The target was the ATP-dependent Clp protease adapter protein ClpS, from Pseudomonadota: MTKQNIISIDGEKQIDTVKKKVEPPPMYKVMLNNDDYTPMEFVIEVLVTYFNINPEKANQLMLTVHTQGRAVCGIFTAEIAETKVMQVNQHSRKYQHPLMCTMEPAQ

The starting binder was a nanobody of 125 residues: EVQLVESGGGVVQPGGSLRLSCAASGFIISYAKMYWYRQAAGIERELIAAINVLGDTGYVDSVKGRFTISRDNSENTMYLQMNSLRAEDTGLYYCARNGGMRKQLIIPLSTIDSWGQGTLVTVSS

The predicted pose of the binder on its target:
């Protein structure tokens, strides 16, 4: 069995199912990244609206994005992280802001 | 709607002092970079003082040590304290705002997103 048909390793599904250990789902950091043009108030609105962060902490995270170039807004499972990234980026483009929301493994 | 209203201009003798105010509405003043510009007759507007969201300040050399920019977040107001005034300080003084995430305090004039109407300072003997 070569690794070339990794998706076609389906013939081995019984072995995979039986021998897999249940692991906690991998978690992802969801982050905002700085740019020159997005209004600071918009970044605060995003943090409050999409990450349920209170306004005082949202201001501190906005300042972290501003000074450090990026900040972690939350840690989620892959499906939730992907949804947050999509929602924030779609919202940002609707209002013509270049704000980039990204995700990466939390380890 | 963002609005900036300057006040405190007037006529003063050389060596005198004035305090300019910029009352802000439509935004929280500490969430924006704020600026003082001045315009003398026949000259383009020049930046003279700036304050960023962290409270860091900057000044052009001609006003360093004489002018102080500050803000009072409870009053949503920015100030320019002008001491040791000189004839060359005569001009129309504008409050200005940039609300973007640009880190640099000194920014292109074209990136200012709001202006006040200006307040006149005349330094004459």
């Amino acid at each position: 069995m070569t690794k070339q048909n990794i998706i076609s390793i389906d013939g081995e599904k019984q072995i995979d199912t039986v021998k897999k250990k249940v692991e906690p789902p991998p978690m992802y950091k969801v982050m905002l990244n700085n740019d020159d043009y997005t209004p600071m108030e918009f970044v605060i609105e995003v943090l409050v609206t999409y990450f349920n962060i209170n306004p005082e902490k949202a201001n501190q995270l906005m300042l972290t994005v501003h000074t450090q170039g990026r900040a972690v807004c939350g840690i989620f499972t892959a499906e939730i992280a992907e949804t947050k990234v999509m929602q924030v980026n779609q919202h940002s483009r609707k209002y013509q802001h270049p704000l980039m929301c990204t995700m990466e493994p939390a380890q | 709607e963002v609005q900036l209203v300057e006040s405190g201009g007037g006529v003063v003798q050389p060596g005198g002092s004035l305090r300019l105010s910029c009352a802000a509405s439509g935004f929280i003043i500490s969430y924006a970079k704020m600026y003082w510009y001045r315009q003398a007759a026949g000259i383009e507007r020049e930046l003279i003082a700036a304050i960023n969201v962290l409270g860091d300040t900057g000044y052009v050399d001609s006003v360093k040590g004489r002018f102080t920019i500050s803000r009072d977040n409870s009053e949503n107001t920015m100030y320019l304290q002008m001491n040791s005034l000189r004839a060359e300080d005569t001009g129309l003084y504008y409050c200005a705002r940039n609300g973007g995430m640009r880190k640099q305090l000194i920014i292109p004039l074209s990136t200012i997103d709001s202006w006040g109407q200006g307040t006149l300072v005349t330094v004459s003997s």

All structures and binding effects described here came from computation, with nothing measured. Residues are numbered sequentially along each chain, not by an antibody scheme.

The site on ClpS combined a loop, Asn34 to Pro39, with helical residues from Met40 to Ile44 and from Asn59 to Thr67. In the binder's CDR3, Met101 lay against target Asn34, Met40, Val43, Met62, Val65 and His66, and formed backbone hydrogen bonds with Asn34, Thr38 and His66. Binder Arg97 and Arg102 made salt bridges with target Glu41 and Asp36, respectively. CDR1 met the helices through Tyr31, and CDR2 through Val53 and Leu54. Each mutant was built on the best design so far, the incumbent, and compared with it.

Introduced into the starting design, Phe27 to Leu, Gly99 to Glu and Met101 to Phe produced a large loss in predicted binding. Phe27, in CDR1, had only grazed target Glu41, whereas Gly99 had shared a backbone hydrogen bond with target Met40. The mutant could not be placed reliably. A carboxylate near Glu41 or a rigid ring in the methionine's space might have been responsible, but the effects were not separable.

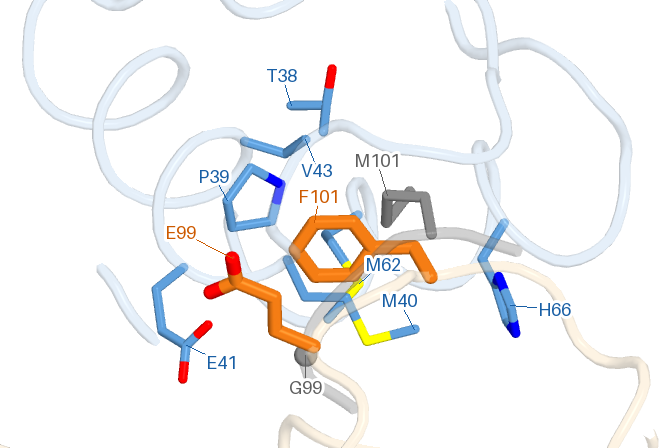
Met101 to Phe and Gly99 to Glu are overlaid on the earlier pose near target Met40, Glu41 and His66, with old side chains gray, new ones orange and target residues blue. Here and below, any dashes link polar atoms that lie close in one sampled model; the text follows the consensus of the predictions, so the two can differ.

For Gly100 to Ser, Met101 to Trp and Lys103 to Arg, all in CDR3, computed affinity diminished versus the incumbent. Gly100 had skimmed the target loop, and Lys103 had rested on target His66 and Thr67, hydrogen bonding to the latter's backbone. No dependable pose emerged. The indole may have been too bulky for the space around Met101, although no single substitution could be blamed.

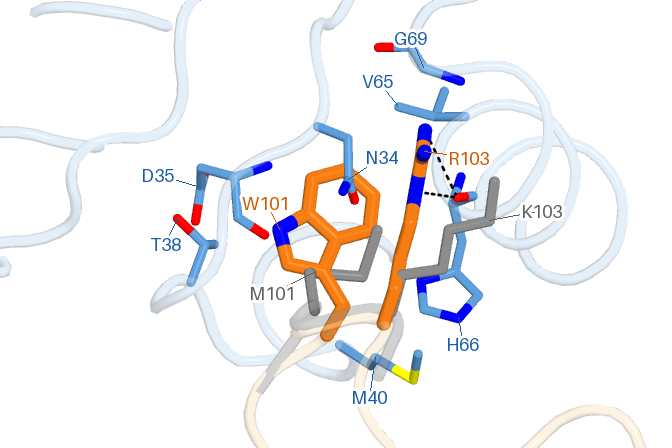
Met101 to Trp and Lys103 to Arg are shown with target Asn34, Met40, Val65 and His66.

With Leu54 to Val, modelled binding weakened. This CDR2 leucine had leaned on target Thr67. Valine is shorter and branches closer to the backbone, so it may have fallen short of the threonine, though the mutant's placement was too uncertain to tell.

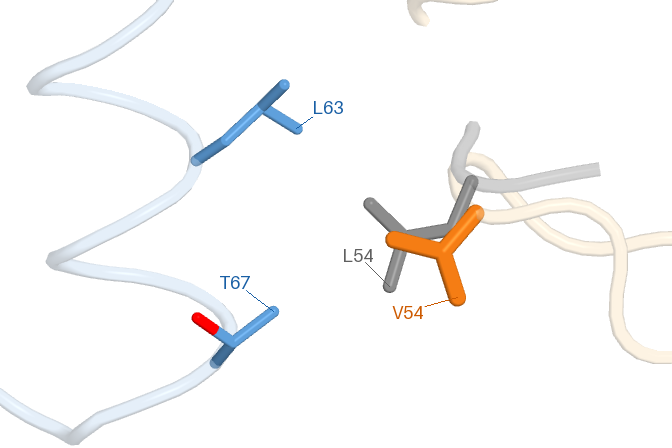
Leu54 to Val is shown beside target Leu63 and Thr67.

The Gln104 to Arg mutant was compared with the incumbent, and its predicted binding was worse. The CDR3 glutamine had made only glancing contact with target Asp36. A positive charge near an aspartate can look attractive, but there was no trustworthy pose to show a pairing, and the contacts left the loss unexplained.

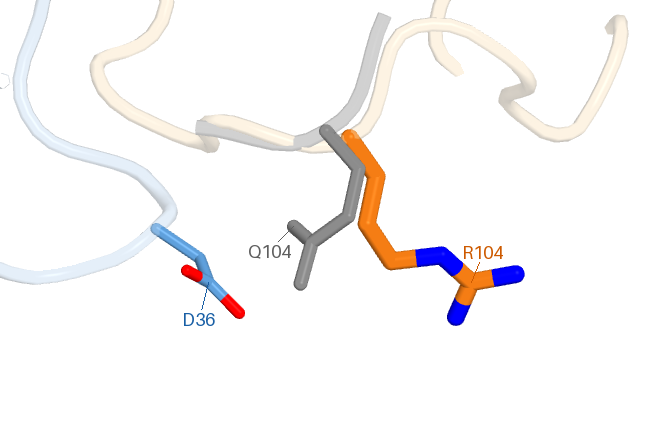
Gln104 to Arg is shown beside target Asp36.

The mutant carrying Ile28 to Leu, Tyr31 to Trp and Lys103 to Arg was predicted to engage ClpS more strongly than the incumbent did. In CDR1, Trp31 kept the tyrosine's packing against target Glu41 and Ile44, and replaced simple contact with Asn59 by a hydrogen bond. An indole offers a broad face and an NH donor, which plausibly suited this partly polar patch. Binder Arg103 stayed against target His66 and bonded to its backbone, giving up the lysine's contacts with Thr67. Binder position 28 had no consistent target contact before or after. The credit could not be divided, and all three substitutions passed into the new incumbent.

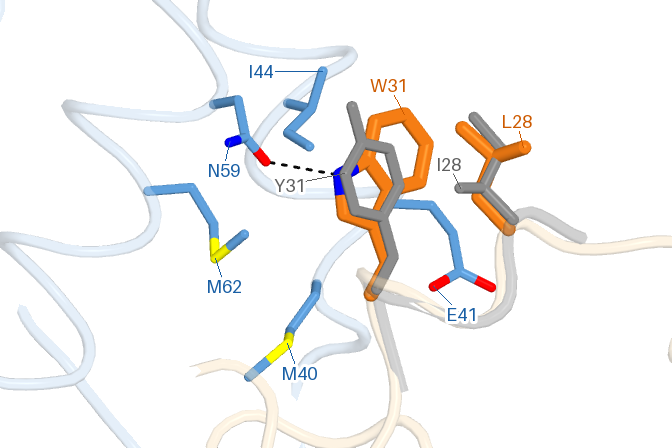
Tyr31 to Trp and Ile28 to Leu are shown with target Glu41, Ile44 and Asn59.

Introduced into this incumbent, Gly99 to Met, Gly100 to His and Met101 to Leu produced a steep loss in computed binding. The original CDR3 stretch had paired its backbone with target Thr38 and Met40, and the mutant had no clear binding mode. Large side chains in place of both glycines may have prevented that close approach, while branched leucine may have fitted less well than methionine.

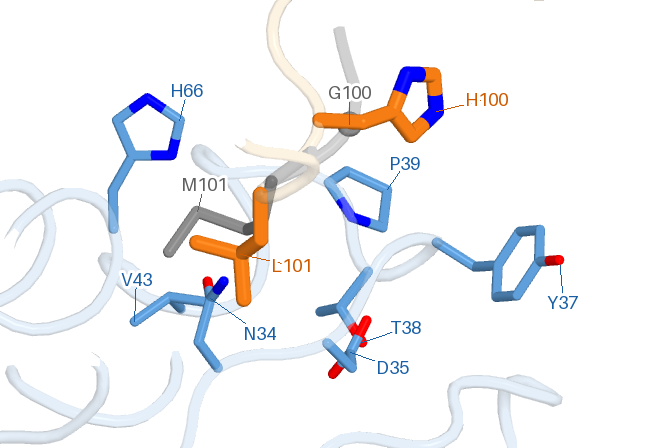
Met101 to Leu and Gly100 to His are shown with target Tyr37, Thr38, Val43 and His66.

After Arg102 to His, predicted affinity fell far below the incumbent's. The arginine had held target Asp36 through packing, a salt bridge and a hydrogen bond between backbones. Histidine is shorter and mostly neutral, so it was probably a poor partner for the aspartate, although its own contacts could not be established.

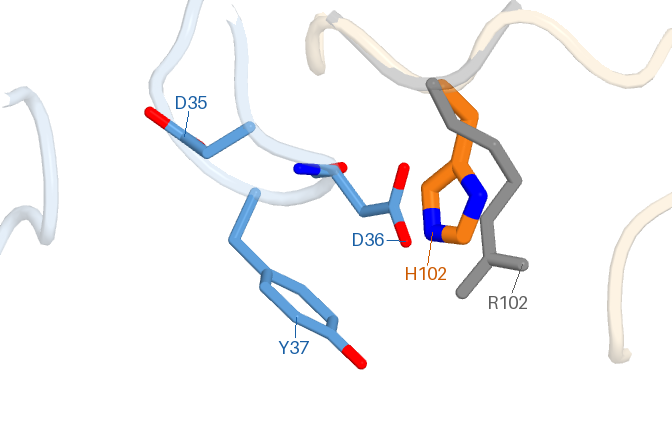
Arg102 to His is shown with target Asp35, Asp36 and Tyr37.

With Ala32 to Ile, Arg97 to Lys and Arg102 to Asn, modelled binding weakened sharply. In the incumbent, Ala32 of CDR1 just brushed target Met40, and Arg97 by now had only marginal contact with target Glu41. The mutant's position was unresolved. It lacked the charge that had paired with target Asp36, and the larger isoleucine may also have crowded its surroundings.

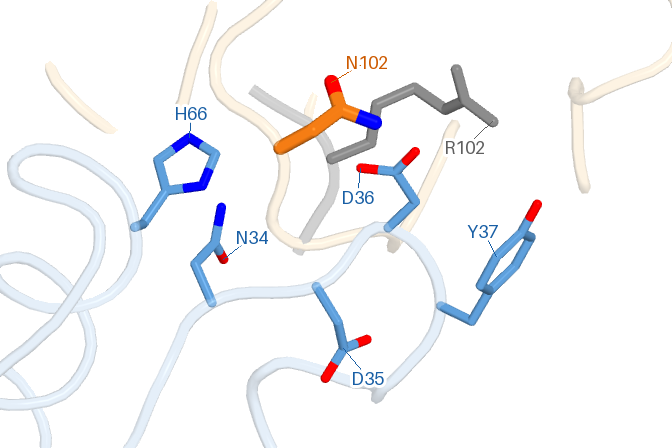
Arg102 to Asn is shown with target Asn34, Asp36, Tyr37 and His66.

When Arg102 to Asn alone was set against the incumbent, its computed binding was judged worse. Asn102 preserved the packing and backbone hydrogen bond with target Asp36 but lost the salt bridge, the likely cost. New packing between binder Met101 and target Thr38 did not compensate. The decline was milder than in the preceding mutant, suggesting that the substitution at 32, at 97 or at both had done additional harm there.

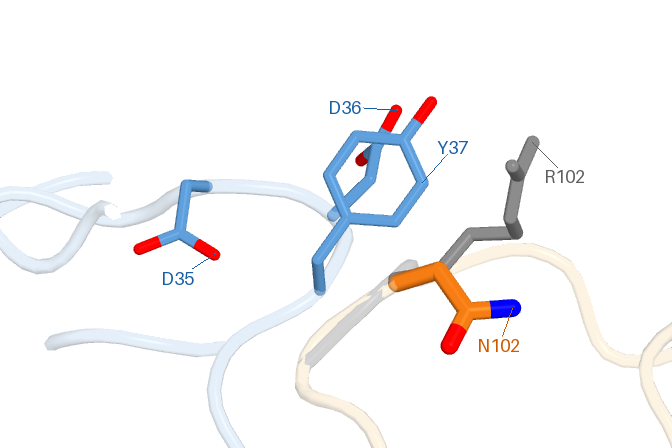
Arg102 to Asn is shown with target Asp35, Asp36 and Tyr37.

The mutant combining Trp31 to Tyr, Leu54 to Gln and Met101 to Gln was expected to engage the target far less strongly than the incumbent. It altered a contact in every CDR and yielded no credible pose. Glutamine resembles methionine in length, but its amide would be costly to bury among target Met40, Val43, Met62 and Val65, one possible contribution to the loss.

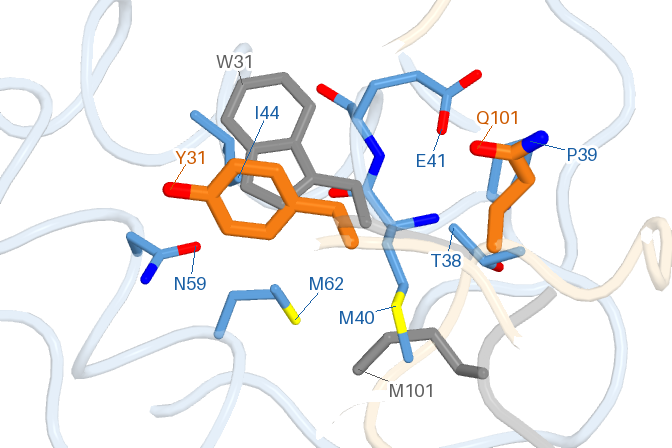
Met101 to Gln and Trp31 to Tyr are overlaid on the earlier pose near target Met40, Ile44, Asn59 and Met62.

Placed in the incumbent, Leu54 to Phe produced a loss in predicted binding. The ring kept contact with target Thr67 and extended to Leu63 and His66, but neighbouring binder Val53 lost its packing against Leu63. The larger side chain seemed to gain its contacts at a neighbour's expense, a reason to inspect the whole loop after any substitution.

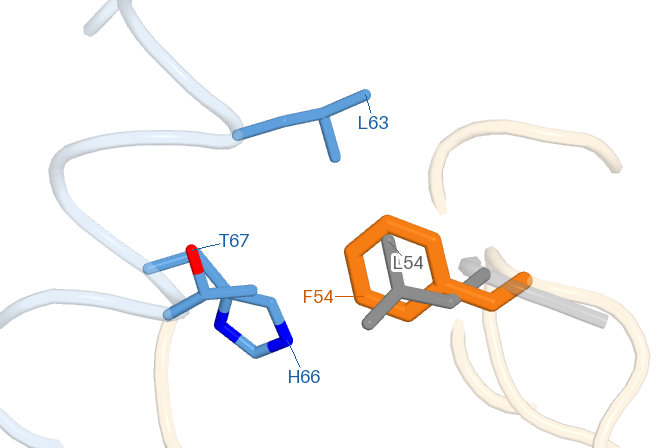
Leu54 to Phe is shown with target Leu63, His66 and Thr67.

For Arg103 to His, modelled affinity was greatly diminished versus the incumbent. Arginine had lain along target His66 and donated a hydrogen bond to its backbone, while histidine gave no reliable arrangement. Both lysine and arginine had reached the target backbone from here, which suggested a need for a long, flexible, positively charged donor.

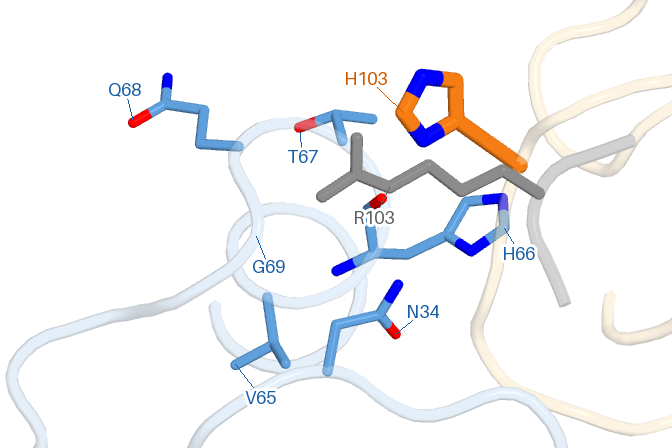
Arg103 to His is shown with target Val65, His66 and Thr67.

With Met101 to Tyr, predicted binding weakened severely. This substitution isolated the position that had touched both the target loop and the helices, and the resulting complex could not be modelled with confidence. Methionine's slim, flexible chain can bend among nonpolar neighbours, whereas a rigid ring with a polar tip probably could not. That reading also fitted the earlier mutants containing Phe101 or Trp101.

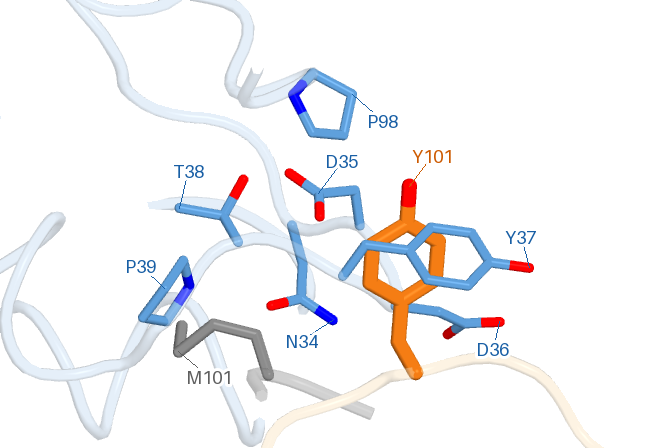
Met101 to Tyr is overlaid on the earlier pose near target Asn34 through Pro39 and Pro98.

The Gly100 to Ser mutant was weighed against the incumbent, and its computed binding was far better. Where glycine had only skimmed target Asp36 through Met40, serine hydrogen bonded to the backbone of Asp36 and packed against Tyr37. Its small hydroxyl group apparently anchored CDR3 without crowding the loop. Binder Arg102 lost its salt bridge and backbone bond to Asp36, yet the exchange was favourable, and Ser100 joined the incumbent. The same serine had appeared in a losing mutant alongside Trp101, which had probably masked its benefit.

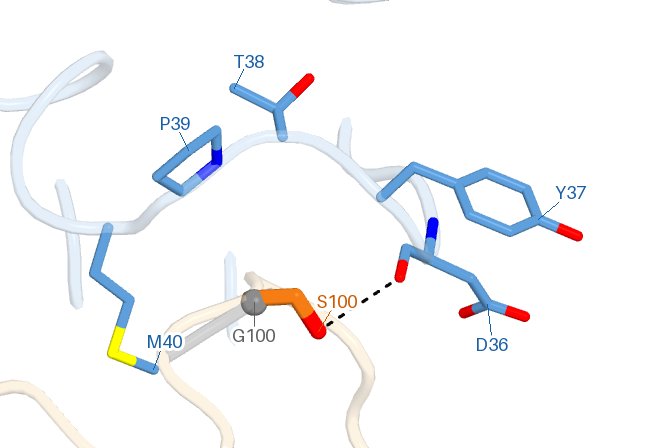
Gly100 to Ser is shown with target Asp36 through Met40.

The Ser100 to Asp mutant was predicted to engage ClpS much less strongly than the new incumbent did. No convincing pose was found. Aspartate cannot donate a side-chain hydrogen bond as serine can, and it would bring negative charge close to target Asp35 and Asp36. Either feature could have accounted for the loss.

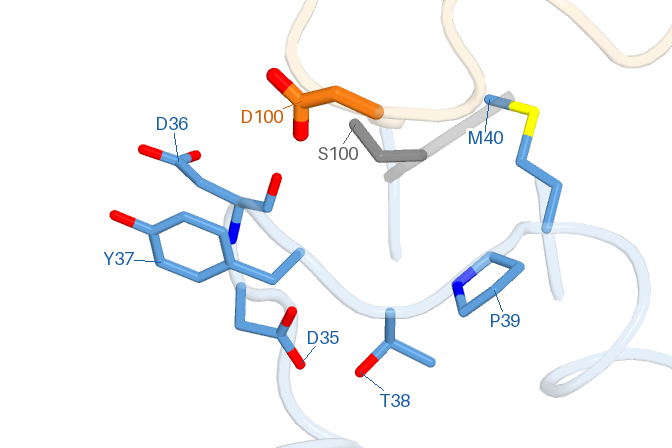
Ser100 to Asp is overlaid on the earlier pose near target Asp35, Asp36 and Tyr37.

Introduced into the incumbent, Leu54 to His produced a large loss in modelled binding. Histidine still touched target Thr67, but contacts shifted elsewhere. The backbone hydrogen bond to target His66 passed from binder Met101 to Arg102, and binder Trp31 gained packing against target Asn59. A polar ring in CDR2 may have disturbed the seating of CDR3, though these changes did not readily explain so large a drop.

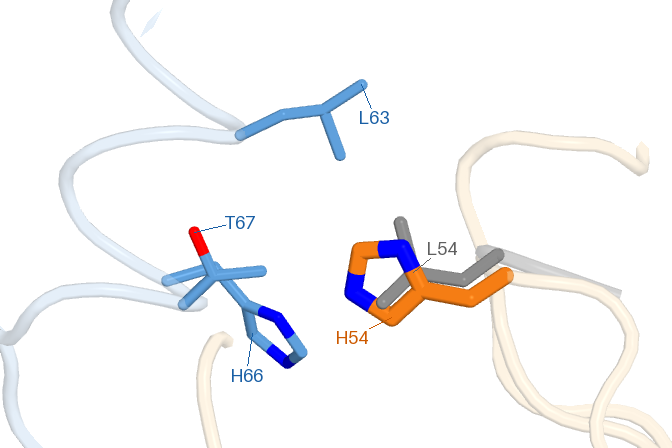
Leu54 to His is shown with target Leu63, His66 and Thr67.

After Ser100 to Gly, Arg102 to Pro and Gln104 to Arg, expected affinity was far below the incumbent's. All three original residues had contacted target Asp36, Gln104 only faintly, and the mutant's contacts could not be assigned. Glycine removed the serine hydroxyl, while proline removed a backbone NH and would have constrained CDR3. Arg104 had already been unfavourable alone, so each may have contributed.

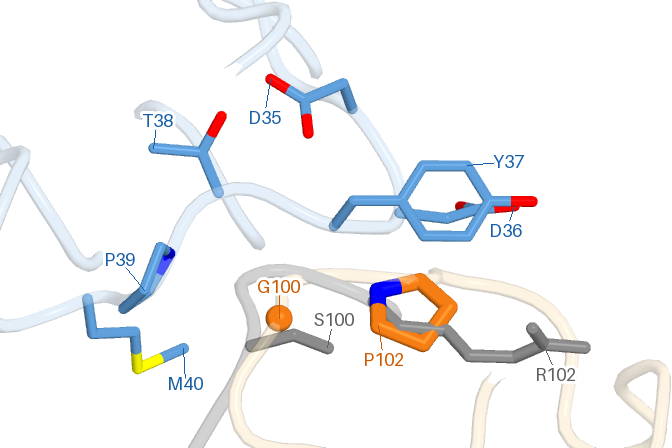
Ser100 to Gly and Arg102 to Pro are shown with target Asp35 through Met40.

With Trp31 to Tyr, Thr57 to Lys and Ser100 to Gly, computed binding weakened greatly. Tyr31 hydrogen bonded to target Asn59 but packed against Asn59, Met62 and Leu63 instead of Glu41 and Ile44. Gly100 again only skimmed the target loop, although binder Arg102 recovered its backbone bond with Asp36. Position 57 in CDR2 made no lasting target contact in either form. The loss was consistent with the value of Ser100, and perhaps of Trp31, without separating them from Lys57.

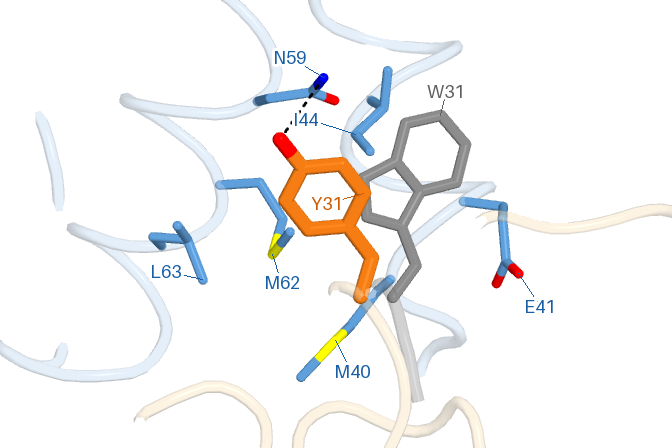
Trp31 to Tyr is shown with target Glu41, Ile44, Asn59, Met62 and Leu63.

The best design overall carried Ile28 to Leu, Tyr31 to Trp, Gly100 to Ser and Lys103 to Arg. It was predicted to bind far better than the starting nanobody, and its interface was modelled with moderate confidence.

Its sequence was: EVQLVESGGGVVQPGGSLRLSCAASGFLISWAKMYWYRQAAGIERELIAAINVLGDTGYVDSVKGRFTISRDNSENTMYLQMNSLRAEDTGLYYCARNGSMRRQLIIPLSTIDSWGQGTLVTVSS

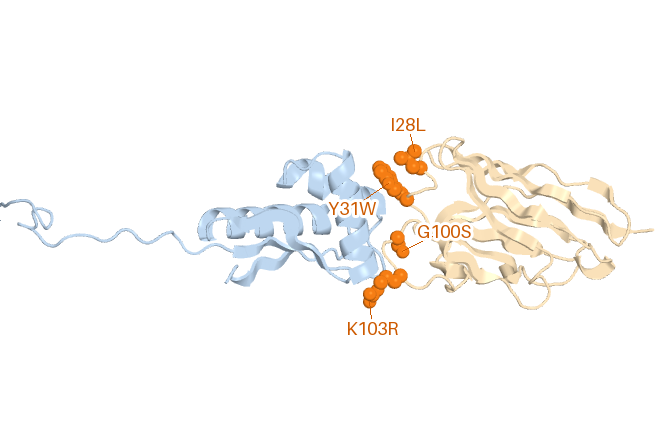
The final complex is shown with ClpS pale blue, the binder pale orange and the side chains that differ from the start as orange spheres.

Against this target, the predictions favoured an interface centred on the binder's CDR3. Gly99 paired its backbone with target Met40, a small neutral donor at 100 bonded to the target loop, and flexible, nonpolar Met101 fitted among target Met40, Val43, Met62 and Val65. Arginine was preferred at 102 beside target Asp36, although that comparison preceded Ser100 and only packing remained in the final model. At 103, a long basic side chain suited target His66. Around this core, the favoured design placed Trp31 against target Glu41, Ile44 and Asn59, Val53 against Met40 and Leu63, and a medium-sized aliphatic residue, Leu54, against Thr67. The benefits of Trp31 and Arg103 over the starting residues were never isolated.

The predictions argued against tyrosine at binder position 101, and every combination that replaced the methionine also lost ground. They likewise disfavoured aspartate at 100, histidine at 102 or 103, asparagine at 102, arginine at 104, and a shorter or ring-bearing side chain at 54. A close fit to the target's loop and nonpolar pocket appeared to matter more than added bulk or charge.